Binder design against Structural protein 7

Target sequence: MKYTVKLGDYWRVQPFSDVPLKLEHKENLPAIVTYCDSNTAYIYTDLEYQIGQKVSVGGYNISGKKFKLIELSITDFPVFETAQIVEKEDM

Starting minibinder: SRLERAVDRFYEKAAERAGLGRDKLDRLRELERKDRAGEISDEELEEEYRLLARIYQAGLDVVEDDEDLLAAPNQVLFELNERQIKIAERRQ

Predicted structure:
């Protein structure tokens, strides 16, 4: 499965090499997160998620709204409610 | 410490940006005290989280003008993630 994820409009996420997907910022899931653009990422996994599944970013600000993403997390309590899976595609 | 002063300045600038009055900033500081003391209820923990989120979101506009504040937003984001974990654990 390939999932398209919106990361929220508050950051300008910088390009990154593959980062982990976690559950509640704790345990790694069998998945890979890849860069798409400054507010969009892809999740590649065999795990089942629905459109609307909330996500939260883990990382830090570099300068202003530029953000270094180091992980993405599945959560019910995202910092931004607009951060979610918006599309899925069978692979 | 320098970090504590930076966080204090960040809270004040962010609260002004968000239109949060002194009463809301005082409320957040009281909730933080209760959290550190282990005296915070589930409802208060969620209130703390939402106030911190408002501070962080509004404060991101401030940091473009003051590089000394970059440590502060990263500290607040760390605190948000810690509370996110705690809220999830309490709901189990």
């Amino acid at each position: 499965m390939k999932y398209t994820v919106k990361l929220g409009d508050y950051w300008r996420v910088q390009p990154f090499s593959d980062v982990p997907l976690k559950l509640e910022h704790k345990e790694n899931l069998p998945a890979i997160v890849t860069y798409c653009d400054s507010n969009t990422a892809y999740i590649y996994t065999d795990l089942e998620y629905q459109i609307g599944q909330k996500v939260s970013v883990g990382g830090y600000n570099i300068s202003g709204k530029k953000f270094k993403l180091i992980e993405l997390s599945i959560t019910d309590f995202p910092v931004f409610e607009t951060a979610q899976i918006v599309e899925k595609e069978d692979m | 410490s320098r970090l504590e002063r930076a966080v204090d300045r960040f809270y004040e600038k962010a609260a002004e940006r968000a239109g949060l009055g002194r009463d809301k900033l005082d409320r957040l500081r009281e909730l933080e005290r209760k959290d550190r003391a282990g005296e915070i209820s589930d409802e208060e923990l969620e209130e703390e989280y939402r106030l911190l989120a408002r501070i962080y979101q509004a404060g991101l506009d401030v940091v473009e003008d003051d590089e000394d504040l970059l440590a502060a937003p990263n500290q607040v984001l760390f605190e948000l993630n810690e509370r996110q974990i705690k809220i999830a654990e309490r709901r189990q």

All structures and outcomes here are computed predictions, and none comes from a laboratory measurement.

Mutant 1. N74M replaces binder Asn74, in helix 4, which packs against the target's Tyr60 and Asn61 and hydrogen bonds to the Asn61 backbone. The mutant is predicted to bind worse than the starting design, which remains the reference. No reliable pose emerges for Met74. Methionine lacks the amide that makes the backbone bond, a likely reason for the loss.

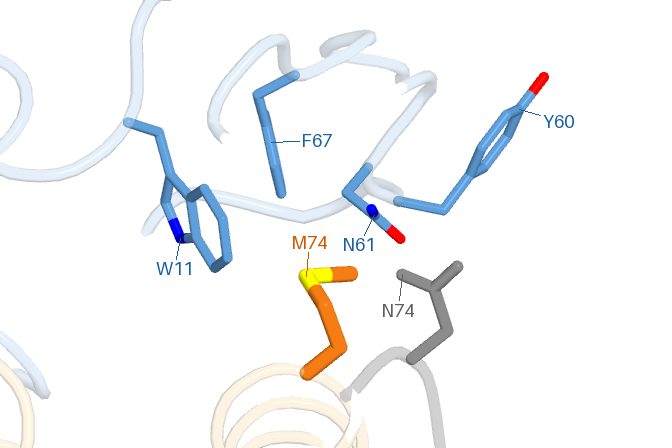
N74M beside target Tyr60, Asn61 and Phe67, with the old side chain gray, the new one orange and the target's residues blue. Each close-up shows one of several predicted models, with close polar atoms joined by dashes; the discussion ignores those that don't recur across predictions.

Mutant 2. L77E changes binder Leu77, a helix 4 residue resting on the target's Phe67. The mutation is predicted to be harmful and is dropped. The model cannot place this mutant with confidence. Plausibly, glutamate pays to shed its water beside a nonpolar ring and finds no charge to compensate.

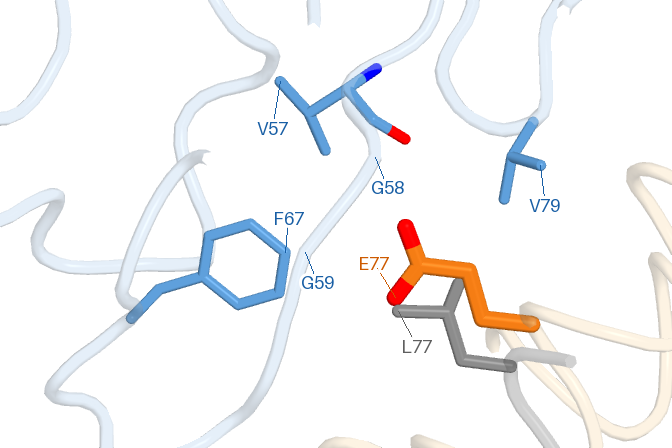
L77E with target Val57, Gly58, Gly59, Phe67 and Val79.

Mutant 3. I85V shortens binder Ile85, which lies against the target's Lys26 further along helix 4. Predicted binding is about the same, and the reference stands. Val85 still reaches Lys26, so isoleucine's extra carbon seems to add little.

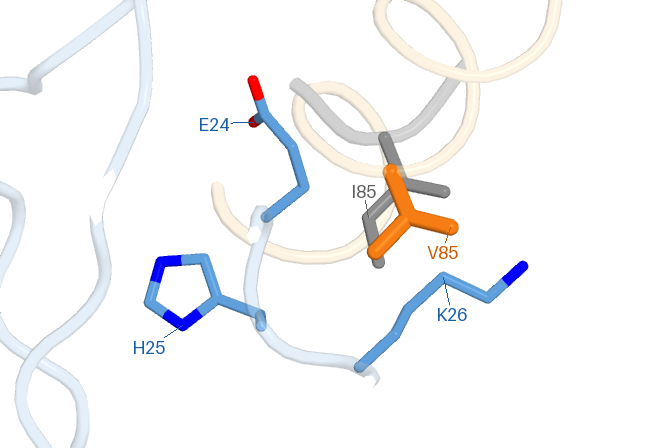
I85V with target Glu24, His25 and Lys26.

Mutant 4. L60A+I85Y alters binder Leu60, which contacts the target's Lys65 from helix 3, and Ile85, the partner of target Lys26. The pair is predicted to bind far better and becomes the reference. Ala60 touches target Trp11 as well as Lys65, and Tyr85 lies on Lys26. Binder Tyr56 and Leu70 now pack on target Asn61, and binder Glu67 hydrogen bonds to target Ser63. The hydrogen bond from binder Tyr56 to target Trp11 disappears, as does the salt bridge from binder Glu89 to Lys26. Alanine may let helix 3 settle closer, and tyrosine may offer the lysine chain a broader surface, but neither mutation can be credited separately.

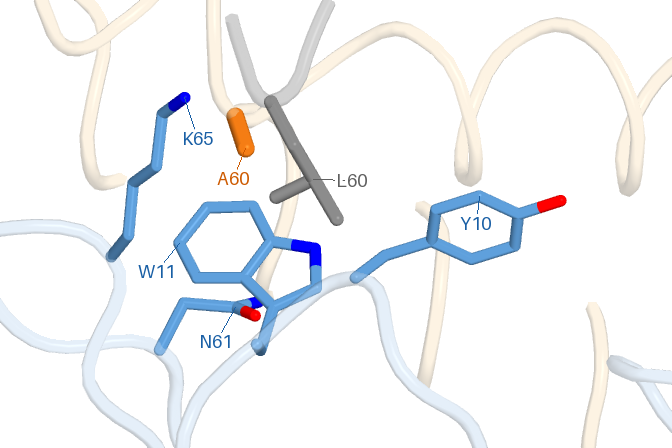
L60A with target Tyr10, Trp11, Asn61 and Lys65.

Mutant 5. Y49F removes the hydroxyl from binder Tyr49 in helix 3. In the reference, this residue packs on the target's Phe77, Pro78 and Val79 and hydrogen bonds to the backbone of Phe77 and Val79. The change is predicted to be helpful and is carried forward. Phe49 keeps the packing without those bonds, while binder Tyr56 loses touch with target Val79 and Phe80. This nonpolar loop apparently suits a plain ring, perhaps because the hydrogen bonds do not repay the cost of burying a hydroxyl.

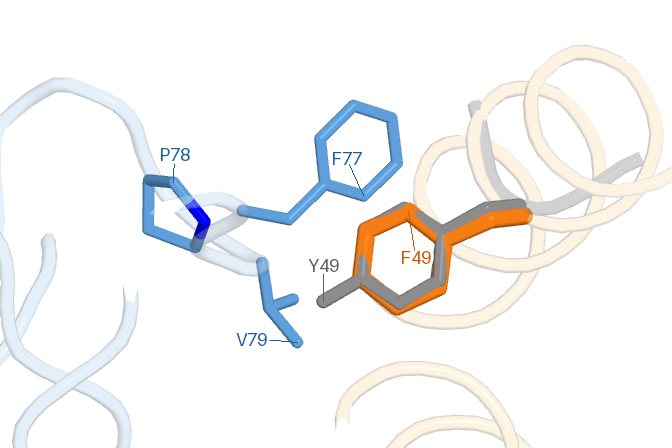
Y49F with target Phe77, Pro78 and Val79.

Mutant 6. Q84R replaces binder Gln84 in helix 4, which packs on the target's His25 and hydrogen bonds to His25, Ser56 and the Phe77 backbone. The mutant is predicted to bind far worse and is set aside. Arg84 keeps all these contacts and, along with binder Arg91, gains packing on Phe77, so its own contacts do not explain the result. Elsewhere, binder Glu46 leaves Phe77, and binder Glu67 and Asn81 lose their hydrogen bonds to target Ser63 and His25, respectively. A longer, charged side chain may disturb the surrounding fit.

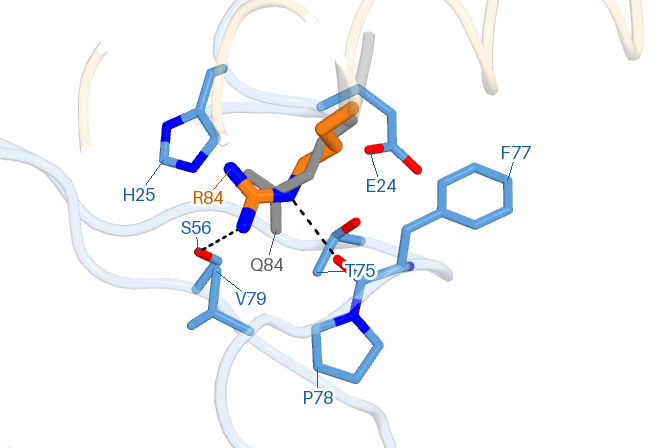
Q84R with target His25, Ser56, Thr75 and Phe77.

Mutant 7. P73F changes binder Pro73, a helix 4 residue that only grazes the target's Asn61. This mutant is predicted to bind better and takes over as the reference. Phe73 packs against Asn61, binder Tyr56 shifts from Asn61 to target Val79, and binder Leu70 gains target Ser63. Binder Ala60 loses its contacts with target Trp11 and Lys65. The ring probably covers surface that proline cannot reach, and removing proline may also steady the helix.

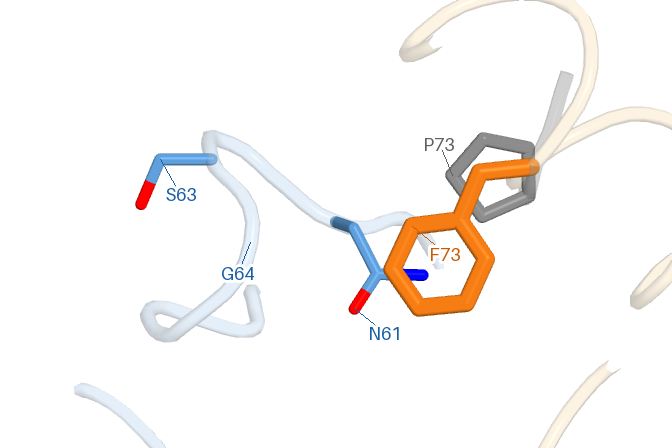
P73F with target Asn61, Ser63 and Gly64.

Mutant 8. L80Y enlarges binder Leu80, which sits against the target's Val79 from helix 4. The mutation is predicted to be very harmful, so leucine stays. Tyr80 still meets Val79, but binder Phe49 loses target Pro78 and Val79, and binder Gln84 no longer packs on target His25. New contacts, from binder Gln57 to Val79 and from binder Ala60 and Phe73 to target Trp11, evidently do not compensate. The bulkier ring may crowd Phe49 off the loop.

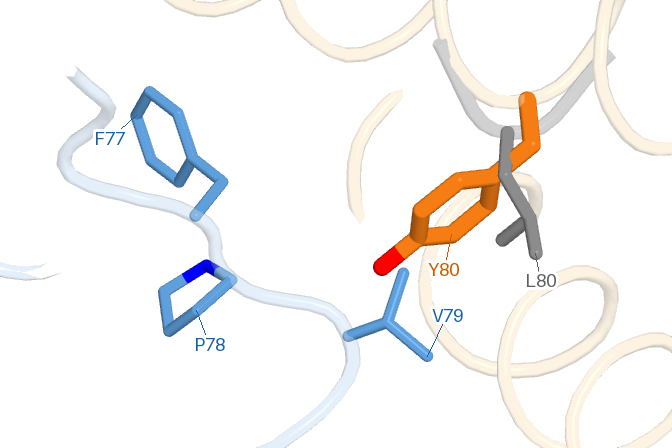
L80Y with target Phe77, Pro78 and Val79.

Mutant 9. A53L+R91P changes binder Ala53 in helix 3, which scarcely reaches the target's Val79, and Arg91 near the end of helix 4, which leans on target Phe77. The combination is predicted to bind far worse and is discarded. Leu53 packs on Val79, while Pro91 makes no lasting contact. Binder Phe49 and Leu80 both lose Val79, Phe49 also loses target Pro78, and binder Ala60 picks up target Tyr10 and Lys65. Leucine may displace its neighbors, or proline may fray the helix end; their effects cannot be separated.

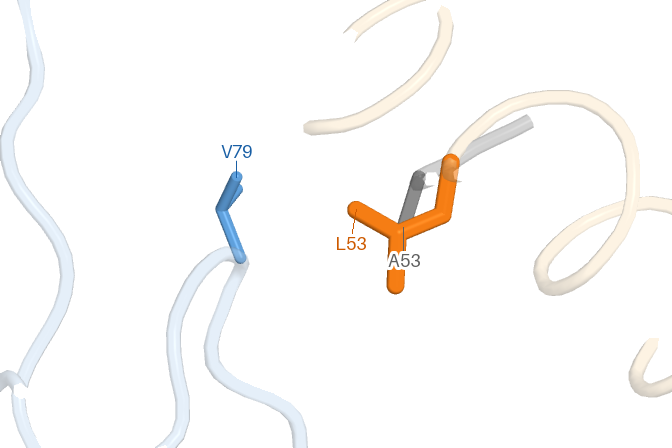
A53L with target Val79.

Mutant 10. F49Y restores the hydroxyl on binder Phe49, which covers the target's Phe77, Pro78 and Val79, now with Phe73 present. The prediction is much worse binding, and the reference is unchanged. Tyr49 packs only on Phe77 and hydrogen bonds to its backbone. Binder Gln84 stops packing on target His25, while binder Ala60 gains target Gly64 and Lys65. The direction agrees with mutant 5, and here satisfying the hydroxyl may also draw the ring away from Pro78 and Val79.

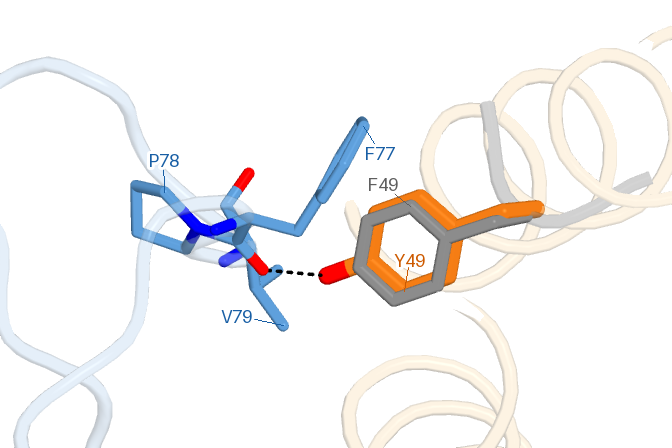
F49Y with target Phe77, Pro78 and Val79.

Mutant 11. F49Q puts an amide in place of the binder's Phe49 ring on the same target loop. It is predicted to be harmful and is not kept. Gln49 merely brushes target Phe77, and binder Gln84 trades its packing on target His25 for Phe77. A flexible polar chain is probably a poor cover for this nonpolar patch.

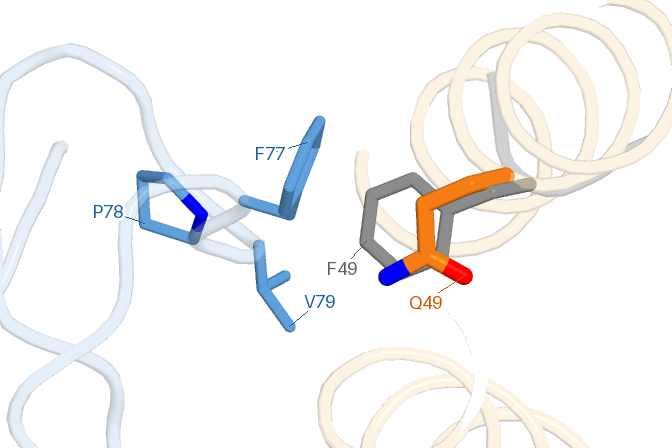
F49Q with target Phe77, Pro78 and Val79.

Mutant 12. F49Y+F73L alters binder Phe49, on the target's Phe77 to Val79 loop, and Phe73, on target Asn61. The mutant is predicted to bind far worse, leaving the reference in place. Tyr49 again packs only on Phe77 and bonds to its backbone. Leu73 keeps the Asn61 contact, but binder Asn74 loses a hydrogen bond to Asn61, and binder Gln84 loses its packing on target His25. Since F49Y alone causes a large predicted loss, this says little about leucine at 73.

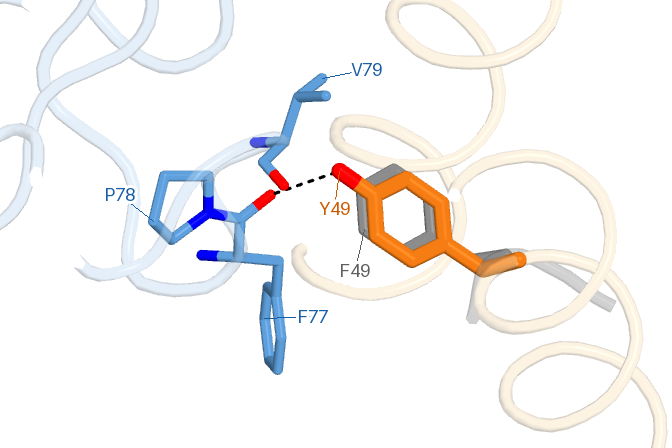
F49Y with target Phe77, Pro78 and Val79.

Mutant 13. F49Y+Y85R combines the same change to the binder's ring on the target loop with replacement of binder Tyr85, which lies along target Lys26. These mutations are together predicted to be very harmful, and neither is retained. Tyr49 bonds to the backbone of target Phe77 and Val79 but packs only on Phe77. Arg85 stays against Lys26, and binder Asn81 loses its hydrogen bond to target His25. Placing like charges together could be costly, but F49Y may account for the result by itself.

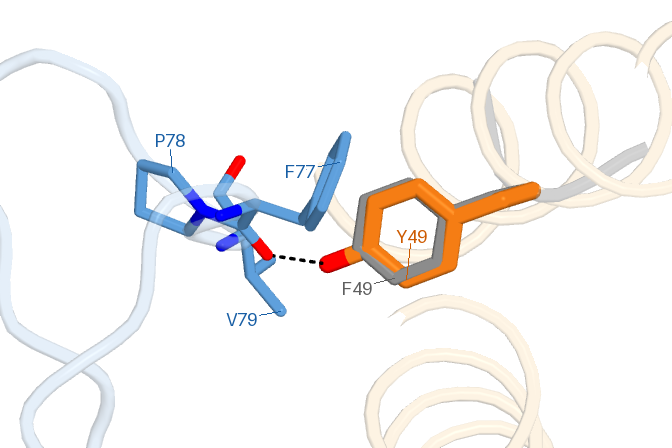
F49Y with target Phe77, Pro78 and Val79.

Mutant 14. F49L swaps the binder's ring over target Phe77, Pro78 and Val79 for a smaller, branched side chain. Leucine is predicted to bind worse, so phenylalanine remains. Leu49 makes only glancing contact with Phe77. Being nonpolar seems insufficient here without the reach and flat face of a ring.

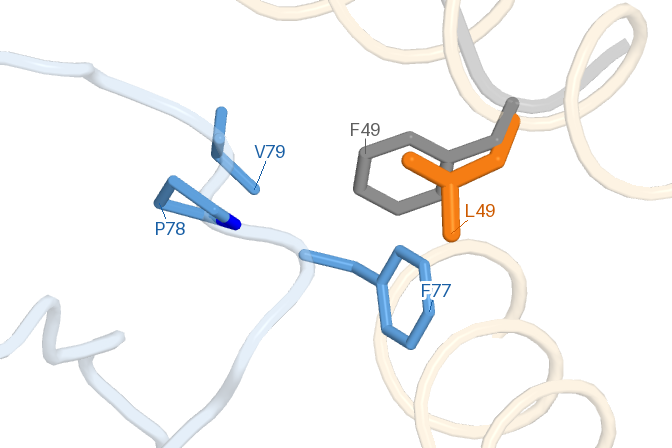
F49L with target Phe77, Pro78 and Val79.

Mutant 15. Q57G removes the side chain of binder Gln57 in helix 3, which hydrogen bonds to the target's Val79 backbone and packs on target Phe80. The mutation is predicted to be harmless, though it offers no gain and is not adopted. Gly57 hardly touches Phe80, which suggests that the glutamine's contacts contribute little overall.

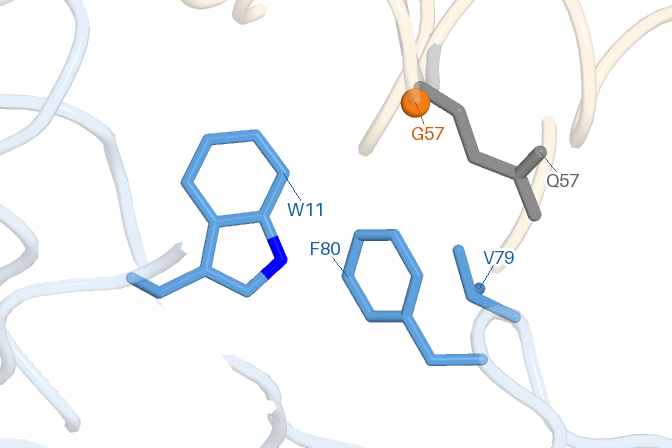
Q57G with target Trp11, Val79 and Phe80.

Mutant 16. R50K changes binder Arg50, a helix 3 residue with no persistent target contact. Predicted binding is essentially unchanged, and the reference holds. Lys50 also stays clear of the target and keeps the positive charge, which probably explains the lack of effect.

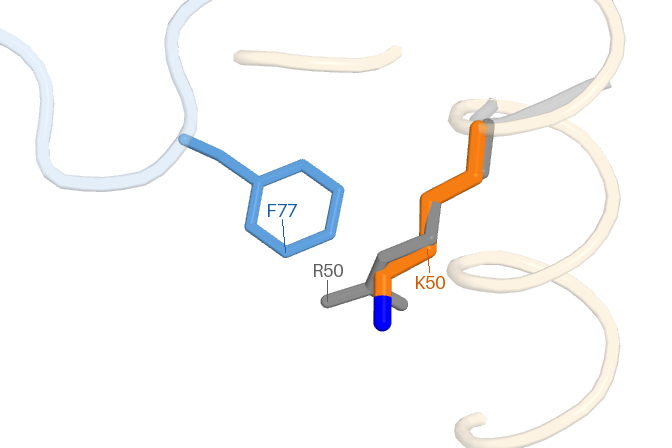
R50K with target Phe77.

The best design is mutant 7, carrying Y49F+L60A+P73F+I85Y. It is predicted to bind far better than the starting design, and its interface is modelled with confidence.

Final sequence: SRLERAVDRFYEKAAERAGLGRDKLDRLRELERKDRAGEISDEELEEEFRLLARIYQAGADVVEDDEDLLAAFNQVLFELNERQYKIAERRQ

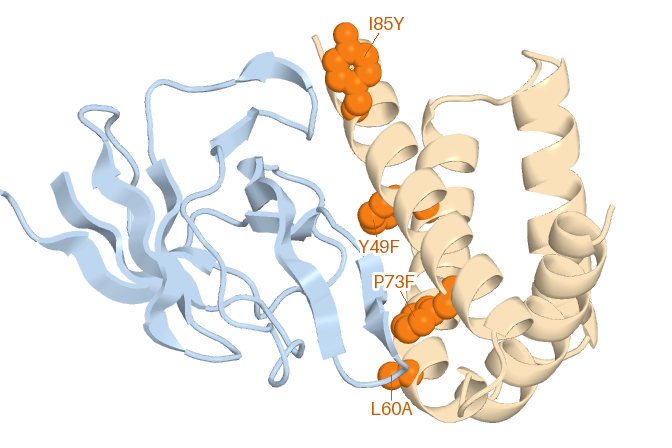
The final complex, with the target pale blue, the binder pale orange and the side chains that differ from the start as orange spheres.

Against this target, the predictions favor close nonpolar cover of its Phe77 to Val79 loop. Binder position 49 does best with phenylalanine, ahead of tyrosine, glutamine and leucine, and position 80 prefers leucine to tyrosine. Around target Asn61, they favor phenylalanine over proline at binder position 73 and asparagine over methionine at 74. Binder Leu77 supplies a nonpolar partner for target Phe67, and the neutral amide of binder Gln84 links target His25, Ser56 and the Phe77 backbone. Ala60 and Tyr85 in the binder are supported as a pair, while positions 50 and 57 tolerate the substitutions tried.

The predictions argue against introducing charge at binder positions 77 or 84, a hydroxyl at 49, extra bulk at 80, or the A53L+R91P combination. They also show that an added hydrogen bond or contact need not help, particularly when it comes at the expense of packing on the target's Pro78 and Val79.